The target was a bacterial ureidoglycolate lyase.

Target sequence: MKTCRAHRGLGMVPQWYDVPVFYFSNPAAVVGDGDPVCAPAGSAALDYELELACVIGTAARNLPADDAALACVAGFTIMNDWSARDLQRAEMAVGLGPSKSKDFATSLGPGLVPFTALQPYYRDGRLHLTMTARVNGKEYSRGDAGSMYWTWPQLLAHASRDADLRPGDVLGSGTVGTGCILELTPEAVGGWLKPGDVVELEIEHLGVLRNPIVEQPG

Starting minibinder sequence: MRYKLILWKYEDLVVALVFGSNGRKIAFFFVGDNFQLADDGELIEISGVSSEAREESYRVFERYAGRELSDEEVRELIREILRIVRR

Modelled complex:
């Protein structure tokens, strides 16, 4: 399973607006709804990332950047792009990243909603669905999945440029604005995530993706 | 090799993703009005899957979800699901 996603880089270099910035996730680190998640060893800055993701249902390559591209999509799900912000800062400082700051866990779920069921919310390449994140029952983030800079056809075209998309591949849209503690600031909320916390990501019509945070085993 | 299964249900649609602990070998099951199984470059498609077969497939997937699976268990899962959807 290949997981690709656009980076929502507010305040990034000018090139960010010319092409979607992509990186590949570690499919061996995918977990589902209800599964425990722990920070990498030595990290003290665990964060969530509230994302809408599509699941590929039909093999595709070199897709057009228009609505015809959506024919390859089986449906949509919630993605939590768990991030260790202290590790990420170190990786980005040397121009390598993100890799170890994100490859420890990715949550997907709680289910898959077919694109046909979401068609009423689809306009101009975007799905207008309310998104929220809660930590221990308290809402931290709220946004609209339709606020993404790149459209779904543009993301699909980029992800399939000279590369195969296969059934079961997952493509994330990038974190919605203020969809993580980093953007909110830890001081404005309950700090970075820690063992004992429960994170719930909710997207209208897709349900709730819930993961408890635990300590690394001994 | 060890595998995990993520099981999703939307109304009568059943979706299962199987992925390995080393990031290798992804199987994608889509069980709706039509059936699709994609793994490592192979694609099996079957038309006209009954609602009874979709429900039975879900119960089979439930037995494999939530635990680590061996290579043989993944092959057994594939065989069981194909038997159900081909009826």
């Amino acid at each position: 399973m290949k997981t690709c996603r656009a980076h929502r880089g507010l305040g990034m270099v000018p090139q960010w607006y010319d092409v979607p910035v992509f990186y590949f996730s570690n499919p061996a680190a995918v977990v589902g709804d209800g599964d425990p998640v722990c920070a990498p060893a030595g990290s003290a800055a665990l964060d969530y990332e509230l994302e809408l993701a599509c699941v590929i249902g039909t093999a595709a390559r070199n897709l057009p950047a228009d609505d015809a591209a959506l024919a390859c999509v089986a449906g949509f799900t919630i993605m939590n792009d768990w991030s260790a912000r202290d590790l990420q800062r170190a990786e980005m400082a040397v121009g390598l990243g993100p890799s170890k700051s994100k490859d420890f866990a990715t949550s997907l779920g709680p289910g898959l909603v077919p694109f046909t069921a979401l068609q009423p919310y689809y306009r101009d390449g975007r799905l207008h669905l309310t998104m929220t994140a809660r930590v221990n029952g308290k809402e931290y983030s709220r946004g609209d999945a339709g606020s993404m800079y790149w459209t779904w056809p543009q993301l699909l075209a980029h992800a399939s440029r000279d590369a195969d998309l296969r059934p079961g591949d997952v493509l994330g849209s990038g974190t919605v604005g203020t969809g993580c503690i980093l953007e909110l600031t830890p001081e404005a909320v309950g700090g970075w995530l820690k063992p004992g916390d429960v994170v719930e990501l909710e997207i209208e019509h897709l349900g709730v993706l819930r993961n408890p945070i635990v300590e690394q085993p001994g | 090799m060890r595998y995990k299964l993520i099981l999703w249900k939307y109304e009568d649609l059943v979706v299962a993703l199987v992925f390995g602990s080393n990031g290798r070998k992804i199987a994608f099951f889509f069980v709706g009005d039509n059936f699709q199984l994609a793994d490592d470059g192979e694609l099996i498609e079957i038309s006209g899957v009954s609602s009874e077969a979709r429900e039975e497939s879900y119960r089979v997937f439930e037995r494999y979800a939530g635990r680590e699976l061996s290579d043989e268990e993944v092959r057994e899962l594939i065989r069981e699901i194909l038997r159900i959807v081909r009826r």

All structures and binding outcomes described here were computed, and none was measured.

Trial 1 made the changes K4A/G23N/Q36N in the starting binder. K4 had grazed target V31, G23 had lain just within reach of target P27 and A28, and Q36 had hydrogen-bonded to the backbone of target G57. Predicted affinity fell sharply, and the starting design was kept. The variant could not be placed reliably on the target. Asparagine may have been too bulky for the glycine site, but the three effects could not be separated.

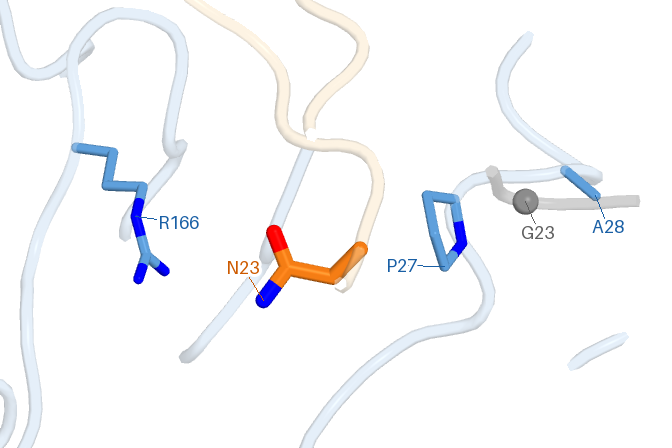
G23N, overlaid on the earlier pose near target P27, A28 and R166, with the old residue gray, the new one orange and target residues blue. In every panel, a dashed line is a polar contact in that particular model; the text goes by what most predictions agree on, which may be fewer bonds.

Trial 2 tried I26L/A38V. I26, on the binder's third strand, had made no lasting target contact, while A38, on the fourth, had packed against target P167. The pair was predicted to strengthen binding greatly, and this became the best design so far. V38 still rested on P167, and L26 stayed off the target. Binder L13, F19 and F29 gained packing against target L112, P27 and V55, respectively, while binder F28 left target P167 and G168, and binder F30 left target A74. Valine may have covered the proline ring better, or either change may have reseated the strands.

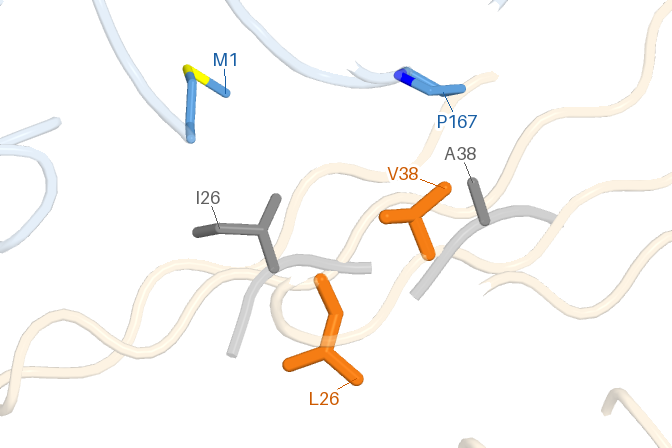
A38V and I26L, with target M1 and P167.

Trial 3 added K4F/A27F/D40Q to that design. K4 had by then formed a salt bridge with target D35, A27 had brushed target P167 and G168, and loop residue D40 had no regular partner. The changes were expected to hurt badly and were dropped. No dependable pose emerged. Losing the salt bridge and forcing a ring into an alanine's space were both plausible causes.

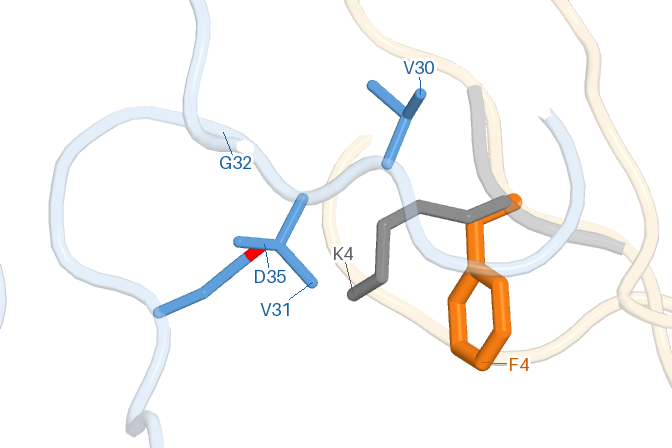
K4F, overlaid on the earlier pose beside target V30, V31, G32 and D35.

Trial 4 tested L17A/D40E. L17, on the second strand, had lightly touched target G168, and D40 had stayed clear of the target. Predicted affinity decreased relative to the best design so far. Neither new residue held a contact. Binder I6 moved from target G32 to V30, V31 and L108, and binder W8 lost its packing against target T77 and G109. The leucine may therefore have helped position the neighboring first strand.

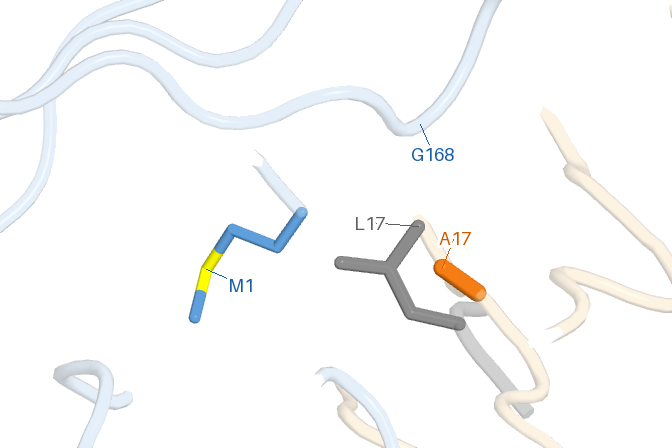
L17A, with target M1 and G168.

Trial 5 introduced K25R/G41D. K25 had been in marginal contact with target M1 and D169, as had loop residue G41 with target R166. Predicted affinity was essentially unchanged, and the pair was not kept. R25 packed against target P27 and formed a salt bridge with D169, while binder D41 paired with target R166. The cost of taking charged groups out of water may have cancelled what the bridges offered.

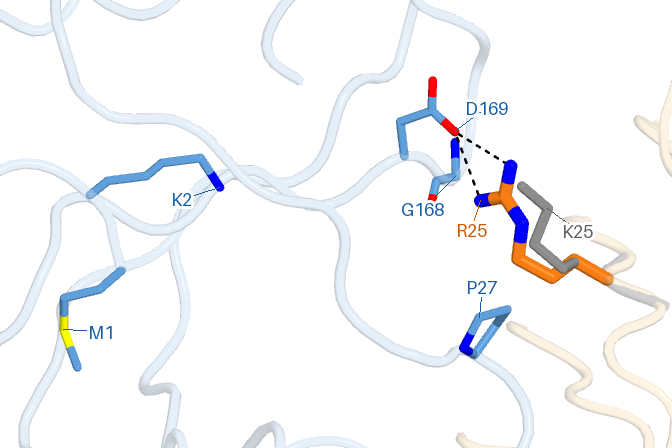
K25R, with target M1, P27, G168 and D169.

In trial 6, the changes were F19W/Q36M. F19, on the second strand, had rested on target P27 and V30, and Q36 had bonded to the target's G57 backbone. This combination was predicted to weaken binding and was set aside. W19 additionally reached target L108, M36 traded the hydrogen bond for packing against target P167, and binder K25 bonded to the backbone of target G168. Binder F29, however, lost target V55. The larger indole may have disturbed the fit nearby, although its effect was not isolated.

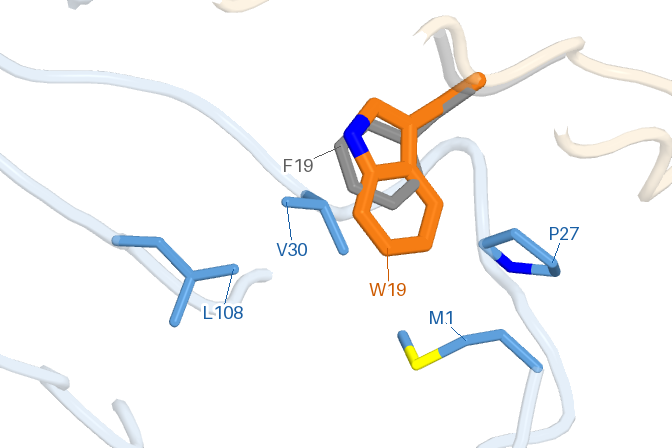
F19W, with target M1, P27, V30 and L108.

Trial 7 made W8Y/S21I. W8, on the first strand, had lain against target T77 and the loop from L108 to L112, hydrogen-bonding to the P110 backbone. Binder loop residue S21 had skimmed target A28. Predicted affinity fell steeply, so neither change was retained. The variant had no trustworthy placement. Tyrosine probably could not reproduce the indole's broad face and hydrogen-bond geometry, though the bulkier residue at 21 could also have contributed.

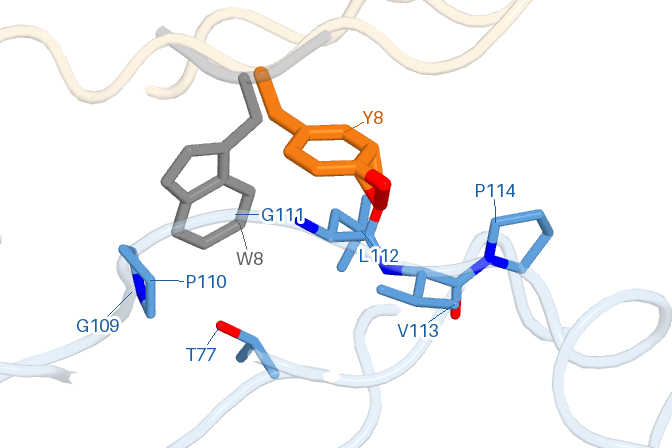
W8Y, with target T77 and the stretch from G109 to P114.

Trial 8 combined Q36K/D40N/E68D. Only Q36 had steadily engaged the target, through the backbone of G57; the other two sat in binder loops. The set was expected neither to help nor to hurt, and the best design so far stood. K36 preserved the backbone bond and added one to target T58, while N40 and D68 remained uninvolved. Lysine apparently served about as well as glutamine as a flexible hydrogen-bond donor.

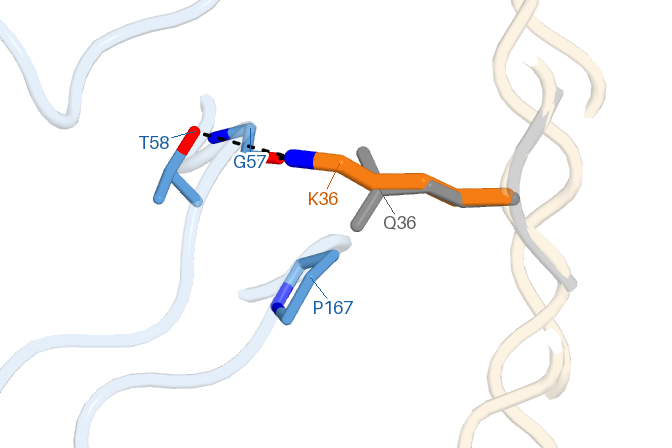
Q36K, with target G57, T58 and P167.

Trial 9 altered the first strand with I6R/W8F. I6 had packed against target G32, and W8 had covered target T77 and L108 to L112, with its bond to P110. A large decrease in predicted affinity followed, and the pair was discarded. The bound arrangement was uncertain. Phenylalanine is smaller than tryptophan and lacks its ring NH, so the result agreed with trial 7 in suggesting a need for the indole. Arginine also brought a charge close to a largely nonpolar patch.

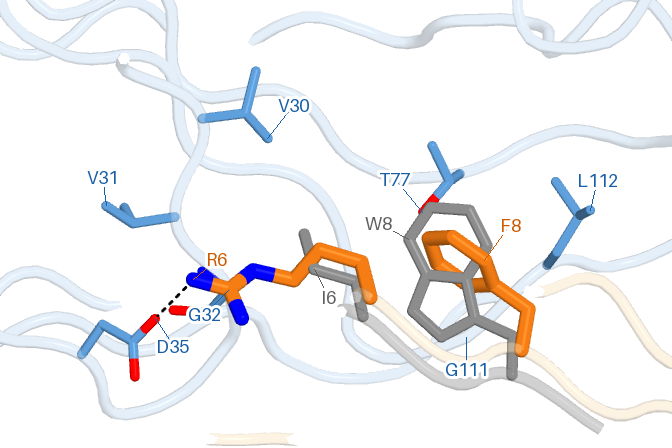
W8F and I6R, with target V30, G32, D35, T77, G111 and L112.

Trial 10 put V15D/L17F/F19L into the second strand. V15 had leaned on target L112, L17 had just reached target G168, and F19 had covered target P27 and V30. The changes were predicted to weaken binding severely and were not adopted. No reliable complex was obtained. Burying aspartate against a leucine was a likely penalty, and reshaping the other two side chains may have added to it.

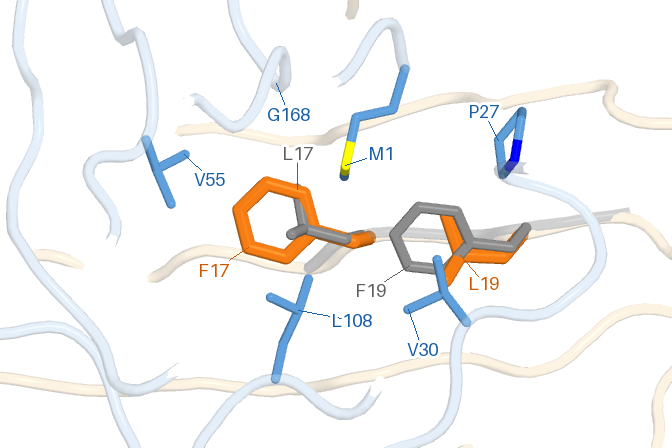
F19L and L17F, overlaid on the earlier pose near target P27, V30, V55, L108 and G168.

Trial 11 examined L13I/K25G. L13 had packed against target L112 and P114, while K25 had made only glancing contact with target M1 and D169. Predicted affinity fell far below that of the best design so far. I13 held P114 but lost L112, G25 had no stable contact, and binder Y10 lost target A117. These modest losses did not fully explain so large a fall. Glycine, a poor strand former, may also have loosened the third strand.

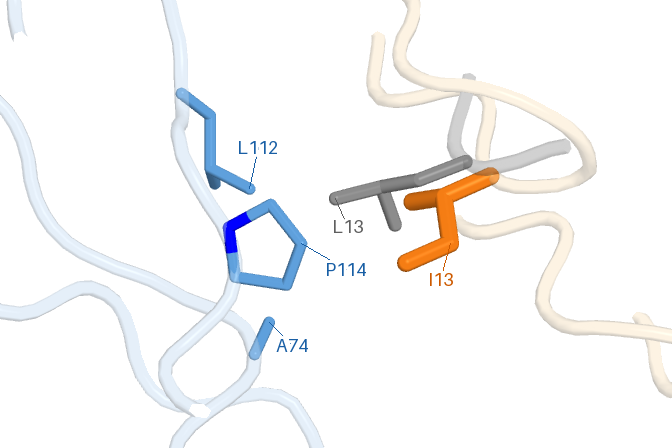
L13I, with target A74, L112 and P114.

Trial 12 tested K9R/Q36L/L43E. K9, on the first strand, and L43, on the fifth, had lacked steady target contacts, and Q36 had bonded to the target's G57 backbone. Predicted affinity rose, and all three changes were carried forward in the best design so far. L36 packed against target P167, while R9 and E43 only grazed target L112 and P167, respectively. Binder W8 gained packing on target V55, lost it on G109, and switched its backbone bond from P110 to G109. Binder L17 settled onto target G168, and binder I6 left target G32. Leucine may have extended the nonpolar cover over the proline. Yet methionine had made that contact in trial 6 without a net gain, and no single change could be credited.

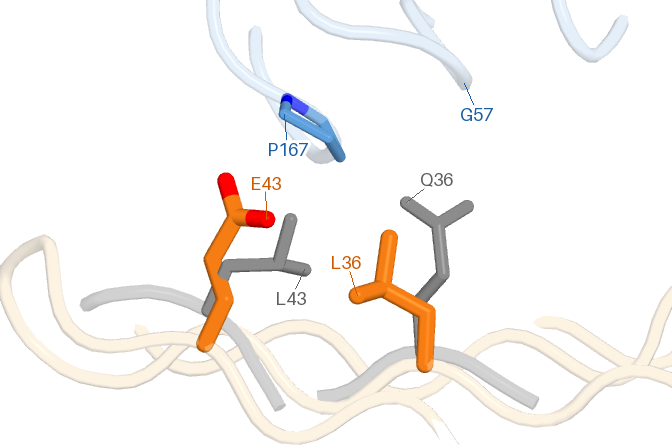
Q36L and L43E, with target G57 and P167.

Trial 13 applied Y10K/F19H/G20Q to the updated design. Y10 had lain across target V113, P114 and A117, F19 had packed against target P27, V30 and L108, and G20 had brushed target A28. These changes were expected to hurt greatly and were rejected. The pose could not be resolved with confidence. Placing more polar side chains on two nonpolar patches probably cost packing, and glutamine may have crowded position 20.

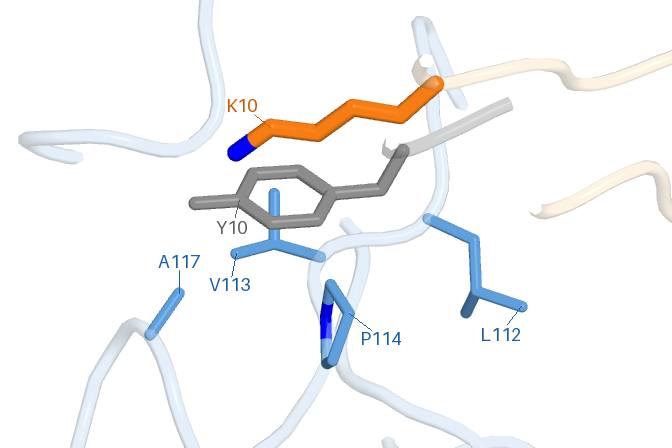
Y10K, with target L112, V113, P114 and A117.

Trial 14 tried F19W/A27K/E43K. F19 had occupied the same target patch of P27, V30 and L108. A27 had sat at the edge of target P167 and G168, and E43 at the edge of P167. Predicted affinity decreased sharply, leaving the best design so far in place. There was no credible pose to inspect. Tryptophan may again have been too large, and the lysines may have been repelled by target R166.

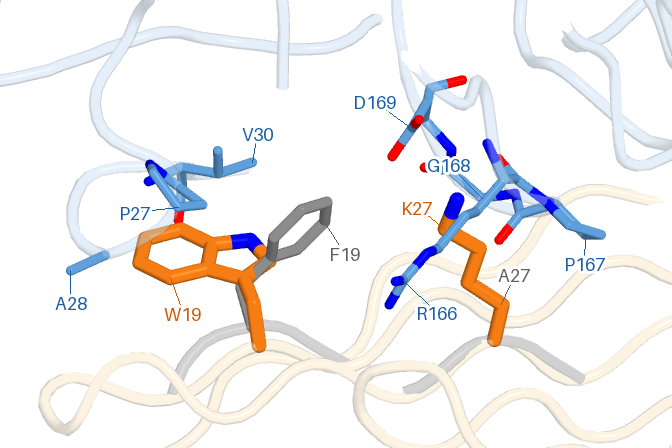
F19W and A27K, overlaid on the earlier pose near target P27, V30 and R166 to D169.

Trial 15 made V15I/E43D. V15 had packed against target L112, and E43 had faintly touched target P167. Predicted affinity stayed about level, and the pair was not taken up. I15 kept the L112 contact, suggesting room for a slightly larger nonpolar group. D43 formed a salt bridge with target R166, which, as in trial 5, came with no evident benefit.

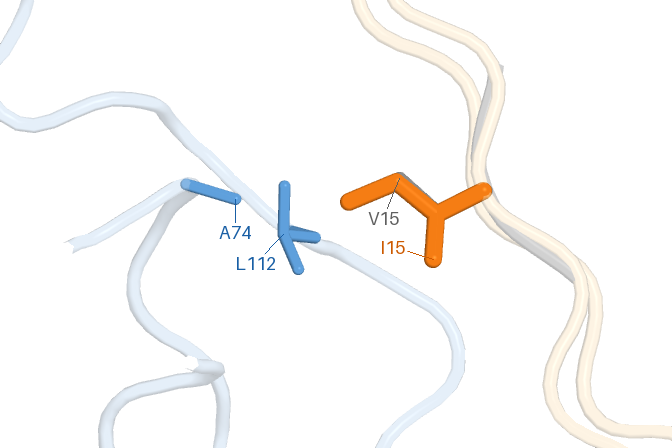
V15I, with target A74 and L112.

The best design overall came from trial 12. It carried K9R/I26L/Q36L/A38V/L43E, had a confidently modelled interface, and was predicted to bind far more strongly than the starting design.

Final sequence: MRYKLILWRYEDLVVALVFGSNGRKLAFFFVGDNFLLVDDGEEIEISGVSSEAREESYRVFERYAGRELSDEEVRELIREILRIVRR

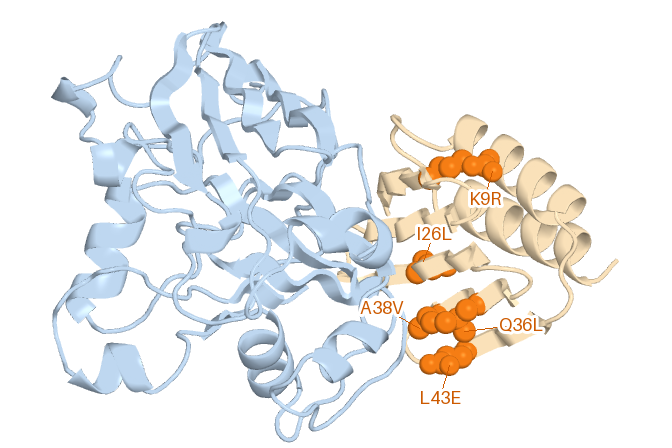
The final complex, with the target pale blue, the binder pale orange and the side chains that differ from the start as orange spheres.

The predictions favored a binder whose strands presented a mostly nonpolar face. Tryptophan at position 8 covered target V55, T77, L108 and P110 to L112, and bonded to the G109 backbone. Binder Y10, L13 and a valine or isoleucine at 15 supplied aromatic and aliphatic packing along target L112 to A117, while binder F19 suited target P27, V30 and L108. Around target P167 and G168, the favored side chains were the binder's aliphatic L17, L36 and V38 and aromatic F29. Binder K4 and K25 supplied positive charges for target D35 and D169, but further salt bridges brought no predicted gain. With the caveat that changes were always tested in groups, the predictions argued against replacing binder W8 or F19, putting charges at 6, 10 or 15, trimming 17 or 25, and enlarging the small residues at 20, 21, 23 and 27.